The target is a TNase-like domain-containing protein from unclassified Caudoviricetes.

Target sequence: MIKNPVYIKTNPDYVYVAEIVDWTDGDTVDVDIWIFLDFGFHDYQSNLKKHRLRLMGIDTPERGKPGYNEATAFNEANFPPGTEVRIKTYKMPTSYNNSEKYGRFLADIYSADMDFNLNEALVASGLAVHYDGGTKK

Starting minibinder sequence: QMSEQEQRAERLLERGYAIIEARGGDRRLDHIRDVFRLAFDHVMENDDGAEAMKLMEAMLRYLESQ

Here is the predicted structure of the unmutated complex.
Amino acid sequence: MIKNPVYIKTNPDYVYVAEIVDWTDGDTVDVDIWIFLDFGFHDYQSNLKKHRLRLMGIDTPERGKPGYNEATAFNEANFPPGTEVRIKTYKMPTSYNNSEKYGRFLADIYSADMDFNLNEALVASGLAVHYDGGTKK
Amino acid sequence: QMSEQEQRAERLLERGYAIIEARGGDRRLDHIRDVFRLAFDHVMENDDGAEAMKLMEAMLRYLESQ
Repeated sequence: MIKNPVYIKTNPDYVYVAEIVDWTDGDTVDVDIWIFLDFGFHDYQSNLKKHRLRLMGIDTPERGKPGYNEATAFNEANFPPGTEVRIKTYKMPTSYNNSEKYGRFLADIYSADMDFNLNEALVASGLAVHYDGGTKK
Repeated sequence: QMSEQEQRAERLLERGYAIIEARGGDRRLDHIRDVFRLAFDHVMENDDGAEAMKLMEAMLRYLESQ
């Protein structure tokens, strides 16, 4: 049961309740997303299972490079499978065209109380670098 | 080849976006647009899209009632 649901209204903060399913690596994770809609007298909830997210604005080491296992382990230690988190998603269809991959959302991932930002913690720990989704030079 | 469900999702997306575009400048709808697209992408990318389809239908009913 979700302890602290975040209901989406006509003017929300783009934050969703999610549960960690599986960390693929340091910047890619599968989650279950809970959508809570409040249309006044109509409460509606939906669970979108196993949605793949890429961490927004950062890049972690590739498989076989120094830091790969450490970044993955950092994520698993902070948000193991089954952990309730909050996500702020970014999806830019055509006008923005800054998506990491077709059909995946970019996200910032926070603790349920919003006090801990995993994306920033990875960078602060030296396990990720900032990445704008474009060309590296 | 798109499935019948995926084709239906495209029609729902088009209808919802048309309503949102007709109300251009209404910032209350920006997040609704993002959630609507999230559900659509889930249908297009996953074998089990039934819950996401129900979400899109519920959101379209909301948009049409406004």

All structures and binding outcomes described here are computed predictions rather than measurements.

## Candidate 1

The mutations p.Arg37Asp + p.His42Asn both lie in the binder's second helix. Arg37 grazes target Lys91 and Phe105, while His42 rests against target Leu48, Lys49 and His51, hydrogen-bonding to His51 and the Lys49 backbone.

Following these mutations, the complex is predicted to be more stable, and the pair becomes the current lead. Asp37 forms a salt bridge with Lys91 and settles against Phe105. Asn42 retains the Leu48 contact and the backbone bond, while binder Asp41 gains a hydrogen bond to His51. Replacing like charges with opposite ones at Lys91 plausibly helps, although this candidate cannot separate the two mutations.

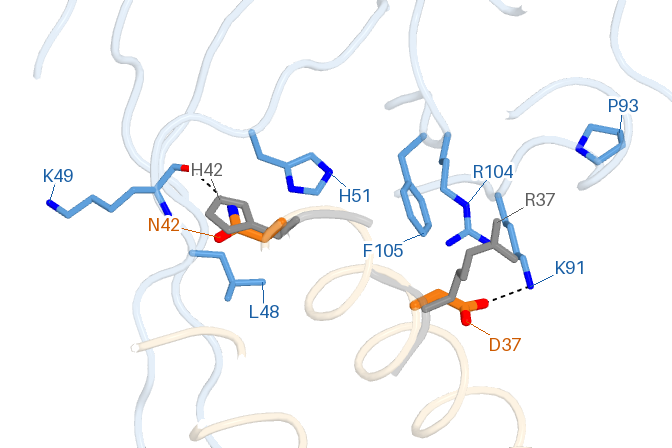
Close-up of p.Arg37Asp + p.His42Asn, with old side chains in gray, new ones in orange, and target residues including Leu48, Lys49, His51, Lys91 and Phe105 in blue. Here and below, any dashes link polar atoms that lie close in one sampled model; the text follows the consensus of the predictions, so the two can differ.

## Candidate 2

In p.Tyr17Trp + p.Ala39Arg, two marginal residues grow. Binder Tyr17, in the first helix, only brushes target Lys91, and Ala39, in the second, brushes target Leu48.

The pair appears detrimental to predicted binding and is dropped. No reliable binding geometry emerges. A long, charged arginine may fit poorly beside Leu48, but the tryptophan could also be responsible.

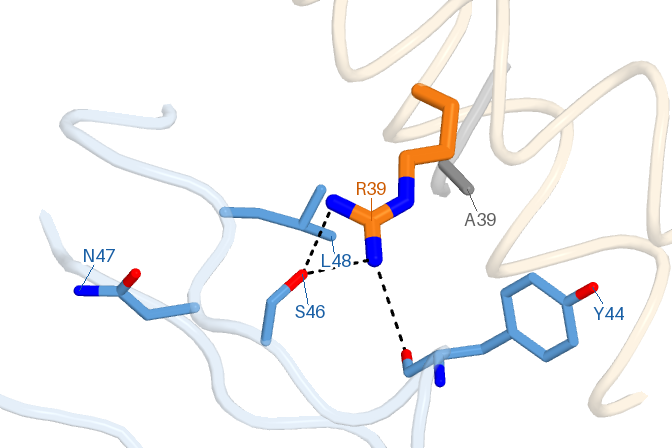
The p.Ala39Arg site with target Tyr44, Ser46, Asn47 and Leu48.

## Candidate 3

The mutation p.Asp30Met replaces a second-helix acid that makes only glancing contact with target Tyr14.

Predicted affinity is maintained relative to the current lead, which stays in place. Methionine engages Tyr14 just as faintly, suggesting that this position is too peripheral for a hydrophobic side chain to bury useful surface.

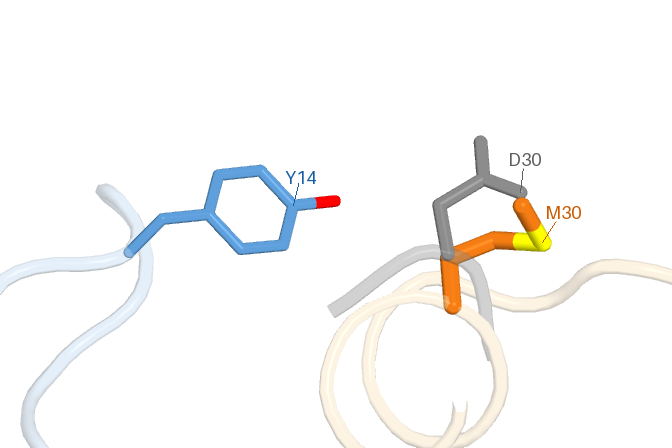
The p.Asp30Met site with target Tyr14.

## Candidate 4

With p.Tyr17Asp, an acid replaces the binder's first-helix ring that skims target Lys91.

The modelled complex is about equally stable, and the mutation is not retained. Asp17 finds no lasting partner, probably because it is too short to reach the lysine. The tyrosine ring therefore seems dispensable.

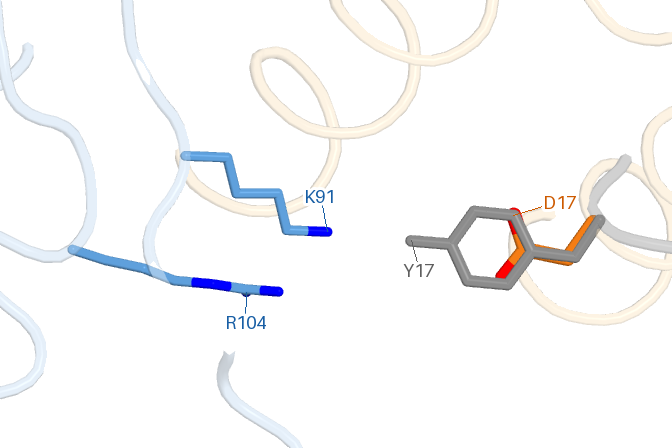
The p.Tyr17Asp site with target Lys91 and Arg104.

## Candidate 5

This candidate carries p.Leu38Val + p.Glu51Gln. Binder Leu38, in the second helix, lies against the strand residues Tyr16 and Phe105 of the target. Glu51, in the third helix, hydrogen-bonds to target Ser46.

The combination is predicted to harm binding and is discarded. Its placement on the target is uncertain. Valine may be too short for the aromatic surface, or glutamine may be a weaker acceptor for the serine hydroxyl.

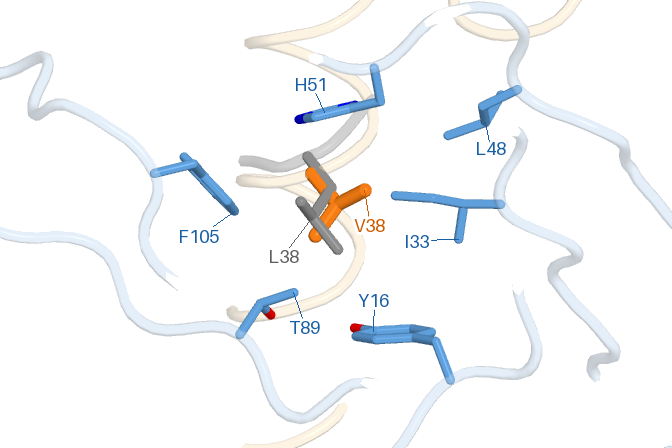
The p.Leu38Val site with target Tyr16, Ile33, Leu48, His51 and Phe105.

## Candidate 6

In p.Val35Tyr + p.Glu51Lys, the second-helix valine concerned nestles among target Ile8, Tyr16 and Ile35, and the glutamate is again the partner of target Ser46.

Computed affinity decreases against the current lead, which is kept. With no dependable model of the complex, the cause remains open: tyrosine may overcrowd a hydrophobic site, and lysine cannot accept a hydrogen bond through its charged side chain.

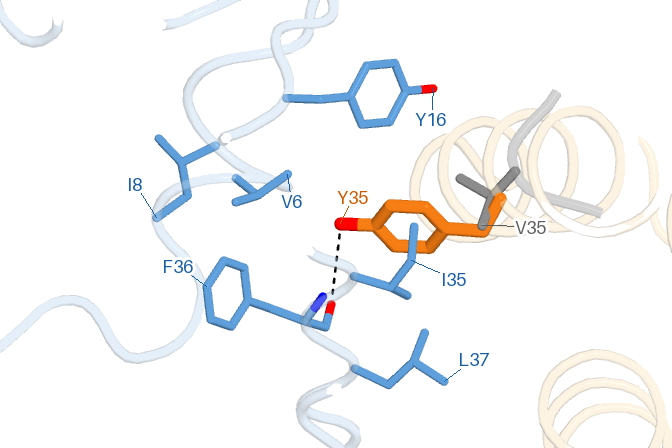
The p.Val35Tyr site with target Ile8, Tyr16, Ile35 and Leu37.

## Candidate 7

The pair p.Ala39Trp + p.Asn46Asp alters the binder alanine at the edge of target Leu48 and a loop asparagine that hydrogen-bonds to the target's Lys49 backbone.

The complex is expected to be less stable, and neither mutation is kept. The binder cannot be positioned with confidence. Aspartate lacks asparagine's donor group, and tryptophan may need more room than exists. Both bulky replacements of Ala39 have now fared poorly, though each came with another mutation.

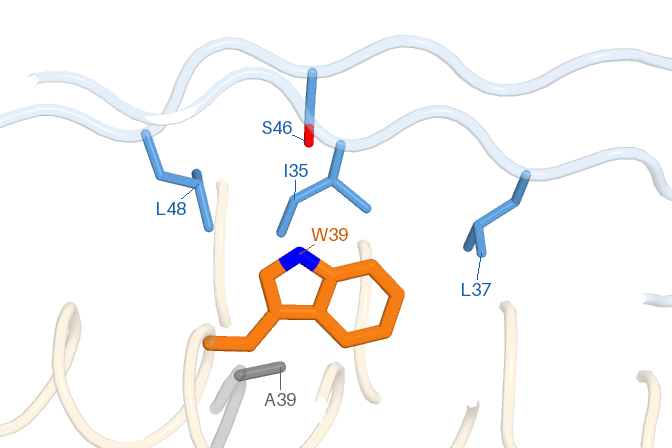
The p.Ala39Trp site with target Ile35, Leu37, Ser46 and Leu48.

## Candidate 8

Two second-helix residues shrink in p.Ile32Val + p.Asp34Ser. Binder Ile32 has no consistent target contact, whereas Asp34 leans on target Tyr14 and hydrogen-bonds to Tyr16 and Thr89.

The pair appears inconsequential for predicted binding, so the current lead stands. Val32 meets target Phe39, and Ser34 keeps both tyrosine interactions but loses Thr89. Binder Leu55 and Ala58 also lose contact with target Tyr44. Small gains and losses may cancel.

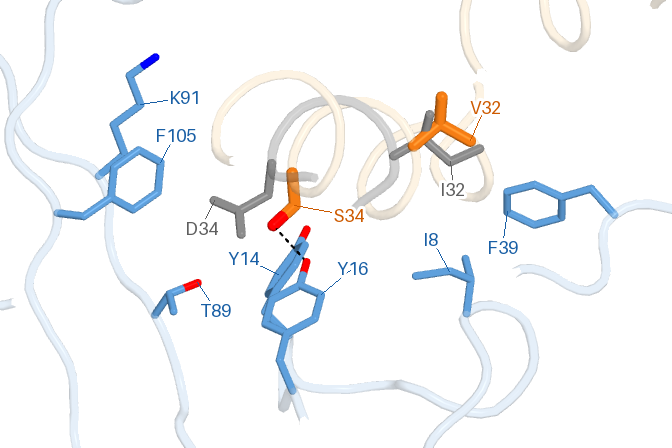
The p.Ile32Val + p.Asp34Ser sites with target Tyr14, Tyr16, Phe39 and Thr89.

## Candidate 9

The mutation p.Tyr62Leu removes a ring in the binder's third helix that rests on Phe39, in a target loop.

Affinity is predicted to hold level, and the current lead keeps its tyrosine. Leucine also covers Phe39, so a nonpolar side chain may suffice here without aromaticity. Binder His31 and Val35 lose touch with target Ile8, while binder Phe40 gains target Tyr102.

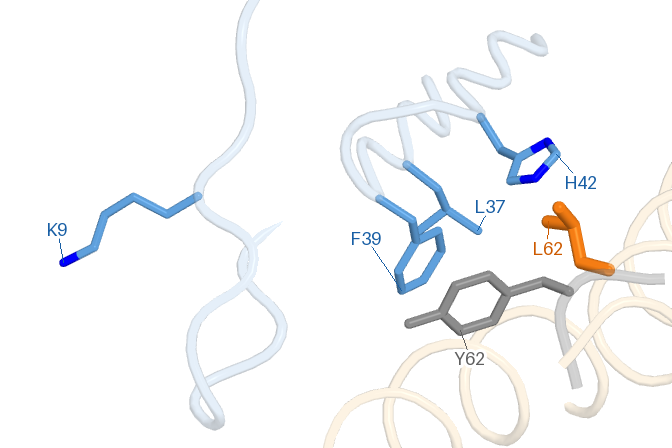
The p.Tyr62Leu site with target Leu37 and Phe39.

## Candidate 10

In p.Asp34His, an imidazole replaces the binder carboxylate that contacts target Tyr14 and bonds to Tyr16 and Thr89.

Following this mutation, the modelled complex is more stable, making this the current lead. His34 keeps the Thr89 hydrogen bond and lies against target Tyr14, Tyr16, Tyr90 and Phe105. A flat, polar ring probably suits this site because it can contact the aromatic cluster while still bonding to the threonine. Elsewhere, binder Glu10 gains a salt bridge to target Lys101.

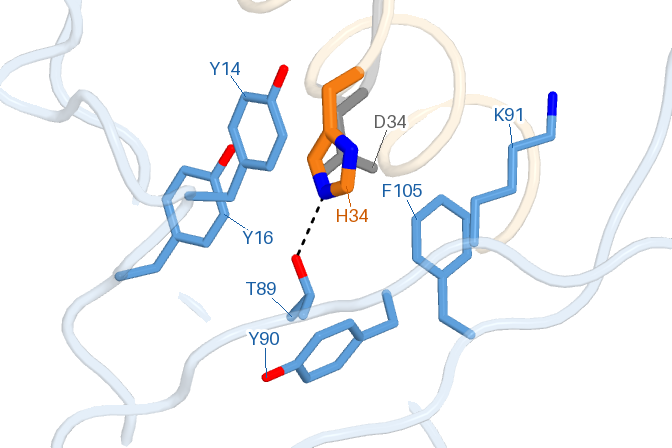
The p.Asp34His site with target Tyr14, Tyr16, Thr89, Tyr90 and Phe105.

## Candidate 11

The mutation p.Asp37Arg restores the starting residue in place of the aspartate that pairs with target Lys91 and contacts Phe105.

The reversion appears detrimental to computed binding and is set aside. Arg37 merely skirts target Met92 and Phe105, the salt bridge disappears, and binder Asp41 loses its bond to target His51. This isolated change supports a preference for negative over positive charge opposite Lys91.

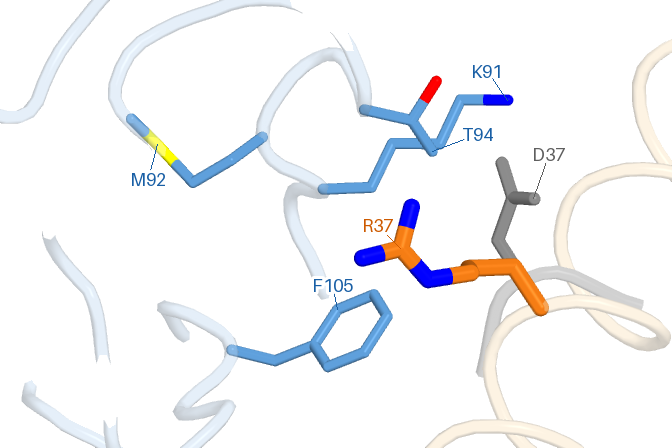
The p.Asp37Arg site with target Lys91, Met92 and Phe105.

## Candidate 12

With p.His34Ile, a branched hydrocarbon replaces the binder ring that sits among the target's aromatic residues and bonds to Thr89.

Predicted affinity decreases, and the current lead retains histidine. Ile34 still touches target Tyr14 and Tyr16, but loses Tyr90, Phe105 and the hydrogen bond. Since serine gave up Thr89 without evident cost in candidate 8, histidine's advantage probably involves its wider aromatic contact and not that bond alone.

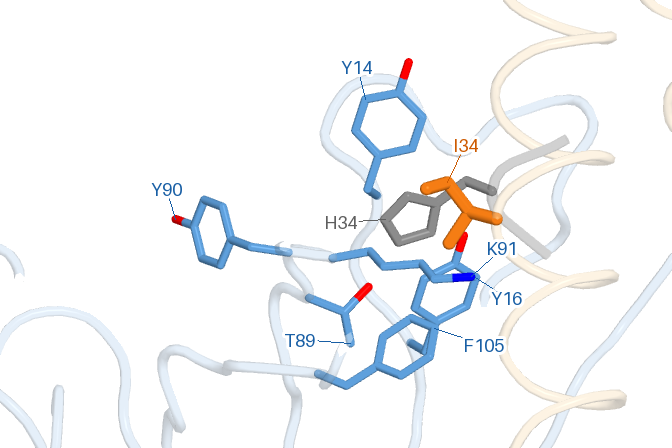
The p.His34Ile site with target Tyr14, Tyr16, Thr89, Tyr90 and Phe105.

## Candidate 13

The mutation p.Leu38Ser acts on a binder residue that, in the current lead, is surrounded by target Tyr16, Ile33, Leu48, His51 and Phe105, all on strands.

The complex is predicted to be far less stable, and the leucine stays. No trustworthy binding arrangement remains. A small, polar serine likely leaves this largely hydrophobic site unfilled. The result marks Leu38 as an anchor and makes valine a plausible contributor to the decline in candidate 5.

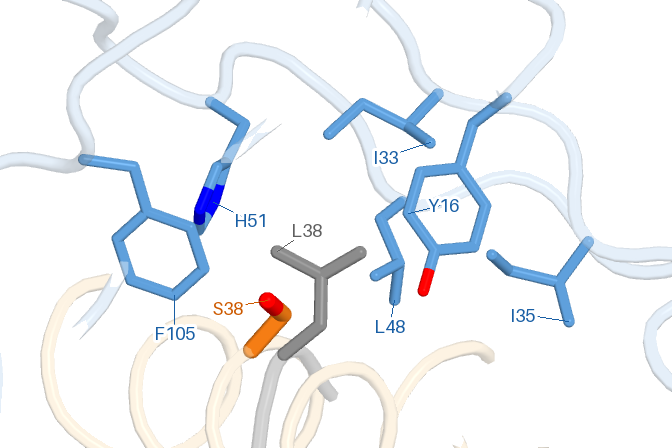
The p.Leu38Ser site with target Tyr16, Ile33, Leu48, His51 and Phe105.

## Candidate 14

Both mutations in p.His31Glu + p.Val35Ile lie in the second helix. Binder His31 contacts target Tyr14 and hydrogen-bonds to Tyr16 and the backbones of Ile8 and Asn11. Val35 touches target Ile8, Tyr16 and Ile35.

The pair appears beneficial to predicted binding and becomes the current lead. Glu31 bonds to target Thr10 and the Asn11 backbone while staying against Tyr14. Ile35 reaches target Leu37, and binder Met59 gains target Leu37 and Phe39, although Leu38 loses some contacts. The carboxylate may suit the loop's hydrogen-bond donors, and isoleucine may extend the hydrophobic contact, but neither can be credited alone.

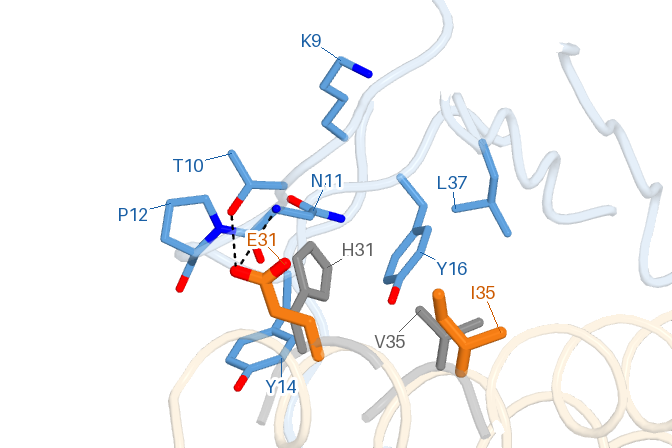
The p.His31Glu + p.Val35Ile sites with target Thr10, Asn11, Tyr14, Tyr16 and Leu37.

## Candidate 15

The mutation p.Glu45Gln neutralizes a second-helix residue that lies along target Arg52 and hydrogen-bonds to its backbone.

Computed affinity increases over the current lead, and the mutation is carried forward. Gln45 makes the same contacts, and binder Asn42 adds contact with target His51. The glutamate formed no salt bridge with the arginine, so a neutral amide may provide the backbone bond at a lower cost in shed water. The contacts alone do not settle the reason.

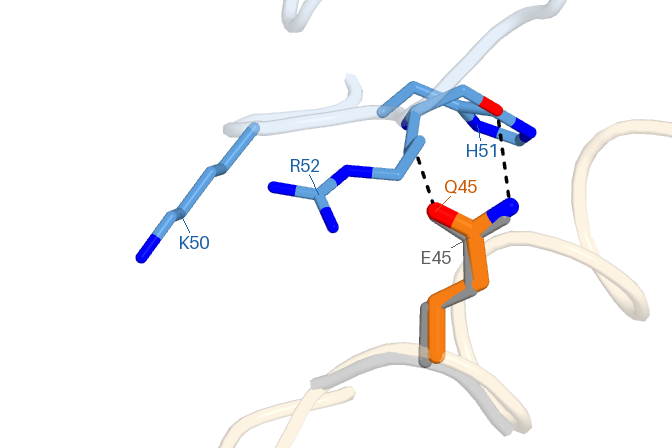
The p.Glu45Gln site with target Lys50, His51 and Arg52.

## Candidate 16

In p.Asp41Ser, the binder gives up a second-helix acid that hydrogen-bonds to target His51 and rests against Phase-neighbouring Phe105.

The modelled complex is about as stable as before, so Asp41 remains. Ser41 keeps the Phe105 contact and bonds to the backbone of target Gly103 instead. One polar interaction apparently substitutes for another.

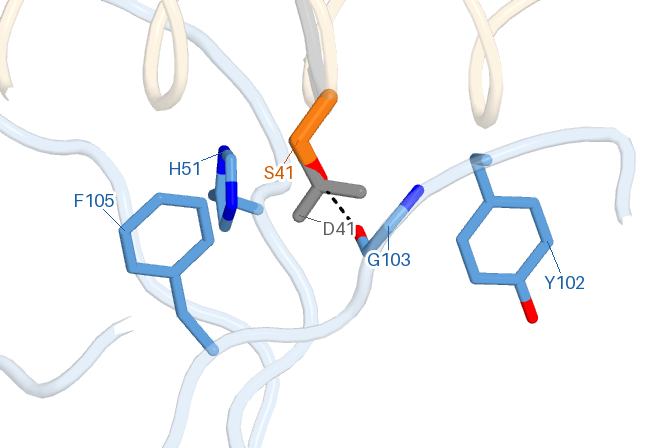
The p.Asp41Ser site with target His51, Gly103 and Phe105.

## Candidate 17

The pair p.Asp26Ser + p.Met59Gln changes a binder loop residue with no persistent target contact and a third-helix methionine lying on target Leu37 and Phe39.

The mutations appear inconsequential for predicted binding and are not adopted. Ser26 remains disengaged, and Gln59 only grazes Leu37. The methionine's contacts may matter little, or their loss may be offset as binder Ile35 gains contact with target Ile35.

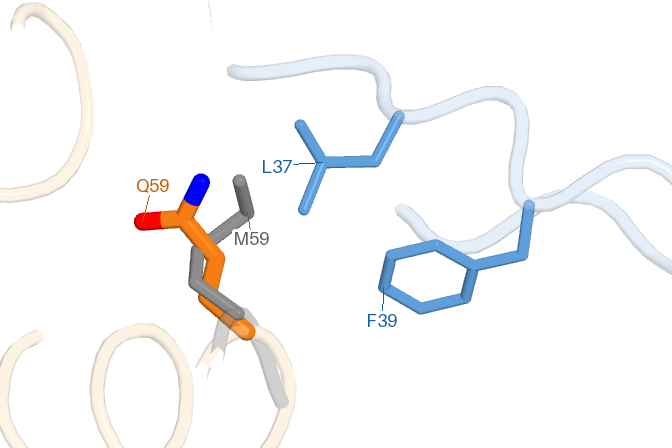
The p.Met59Gln site with target Leu37 and Phe39.

## The final design

The best design is candidate 15, carrying p.His31Glu + p.Asp34His + p.Val35Ile + p.Arg37Asp + p.His42Asn + p.Glu45Gln. It is predicted to bind far better than the starting design, with a confidently modelled interface.

Final sequence: QMSEQEQRAERLLERGYAIIEARGGDRRLDEIRHIFDLAFDNVMQNDDGAEAMKLMEAMLRYLESQ

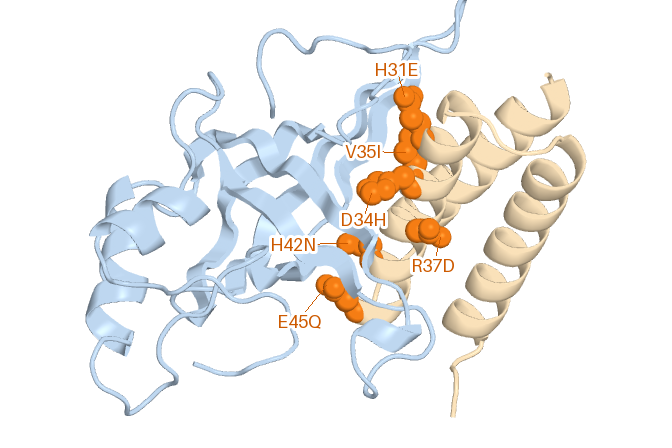
The whole final complex, with the target in pale blue, the binder in pale orange, and side chains that differ from the start as orange spheres.

## What the target wants

The predictions favor a binder whose second helix carries the interface. Position 38 calls for a substantial hydrophobic side chain, here leucine, among target Tyr16, Ile33, Leu48, His51 and Phe105. Position 34 favors histidine, combining aromatic contact with a bond to target Thr89. Position 37 favors an acid opposite target Lys91, and position 45 a neutral amide at the target's Arg52 backbone. Binder Glu31, Ile35 and Asn42 belong to the preferred design, but their support comes only from paired mutations.

The third helix adds Leu55 and Ala58 against target Tyr44, and Glu51 against target Ser46. Binder positions 17, 30, 41 and 62 tolerate the single replacements tried.

The predictions argue most strongly against serine at binder position 38, and also against arginine at 37 and isoleucine at 34. More tentatively, they discourage bulky residues at 35 and 39, and removing the acid at 51 or the amide at 46, since these changes were never tested alone.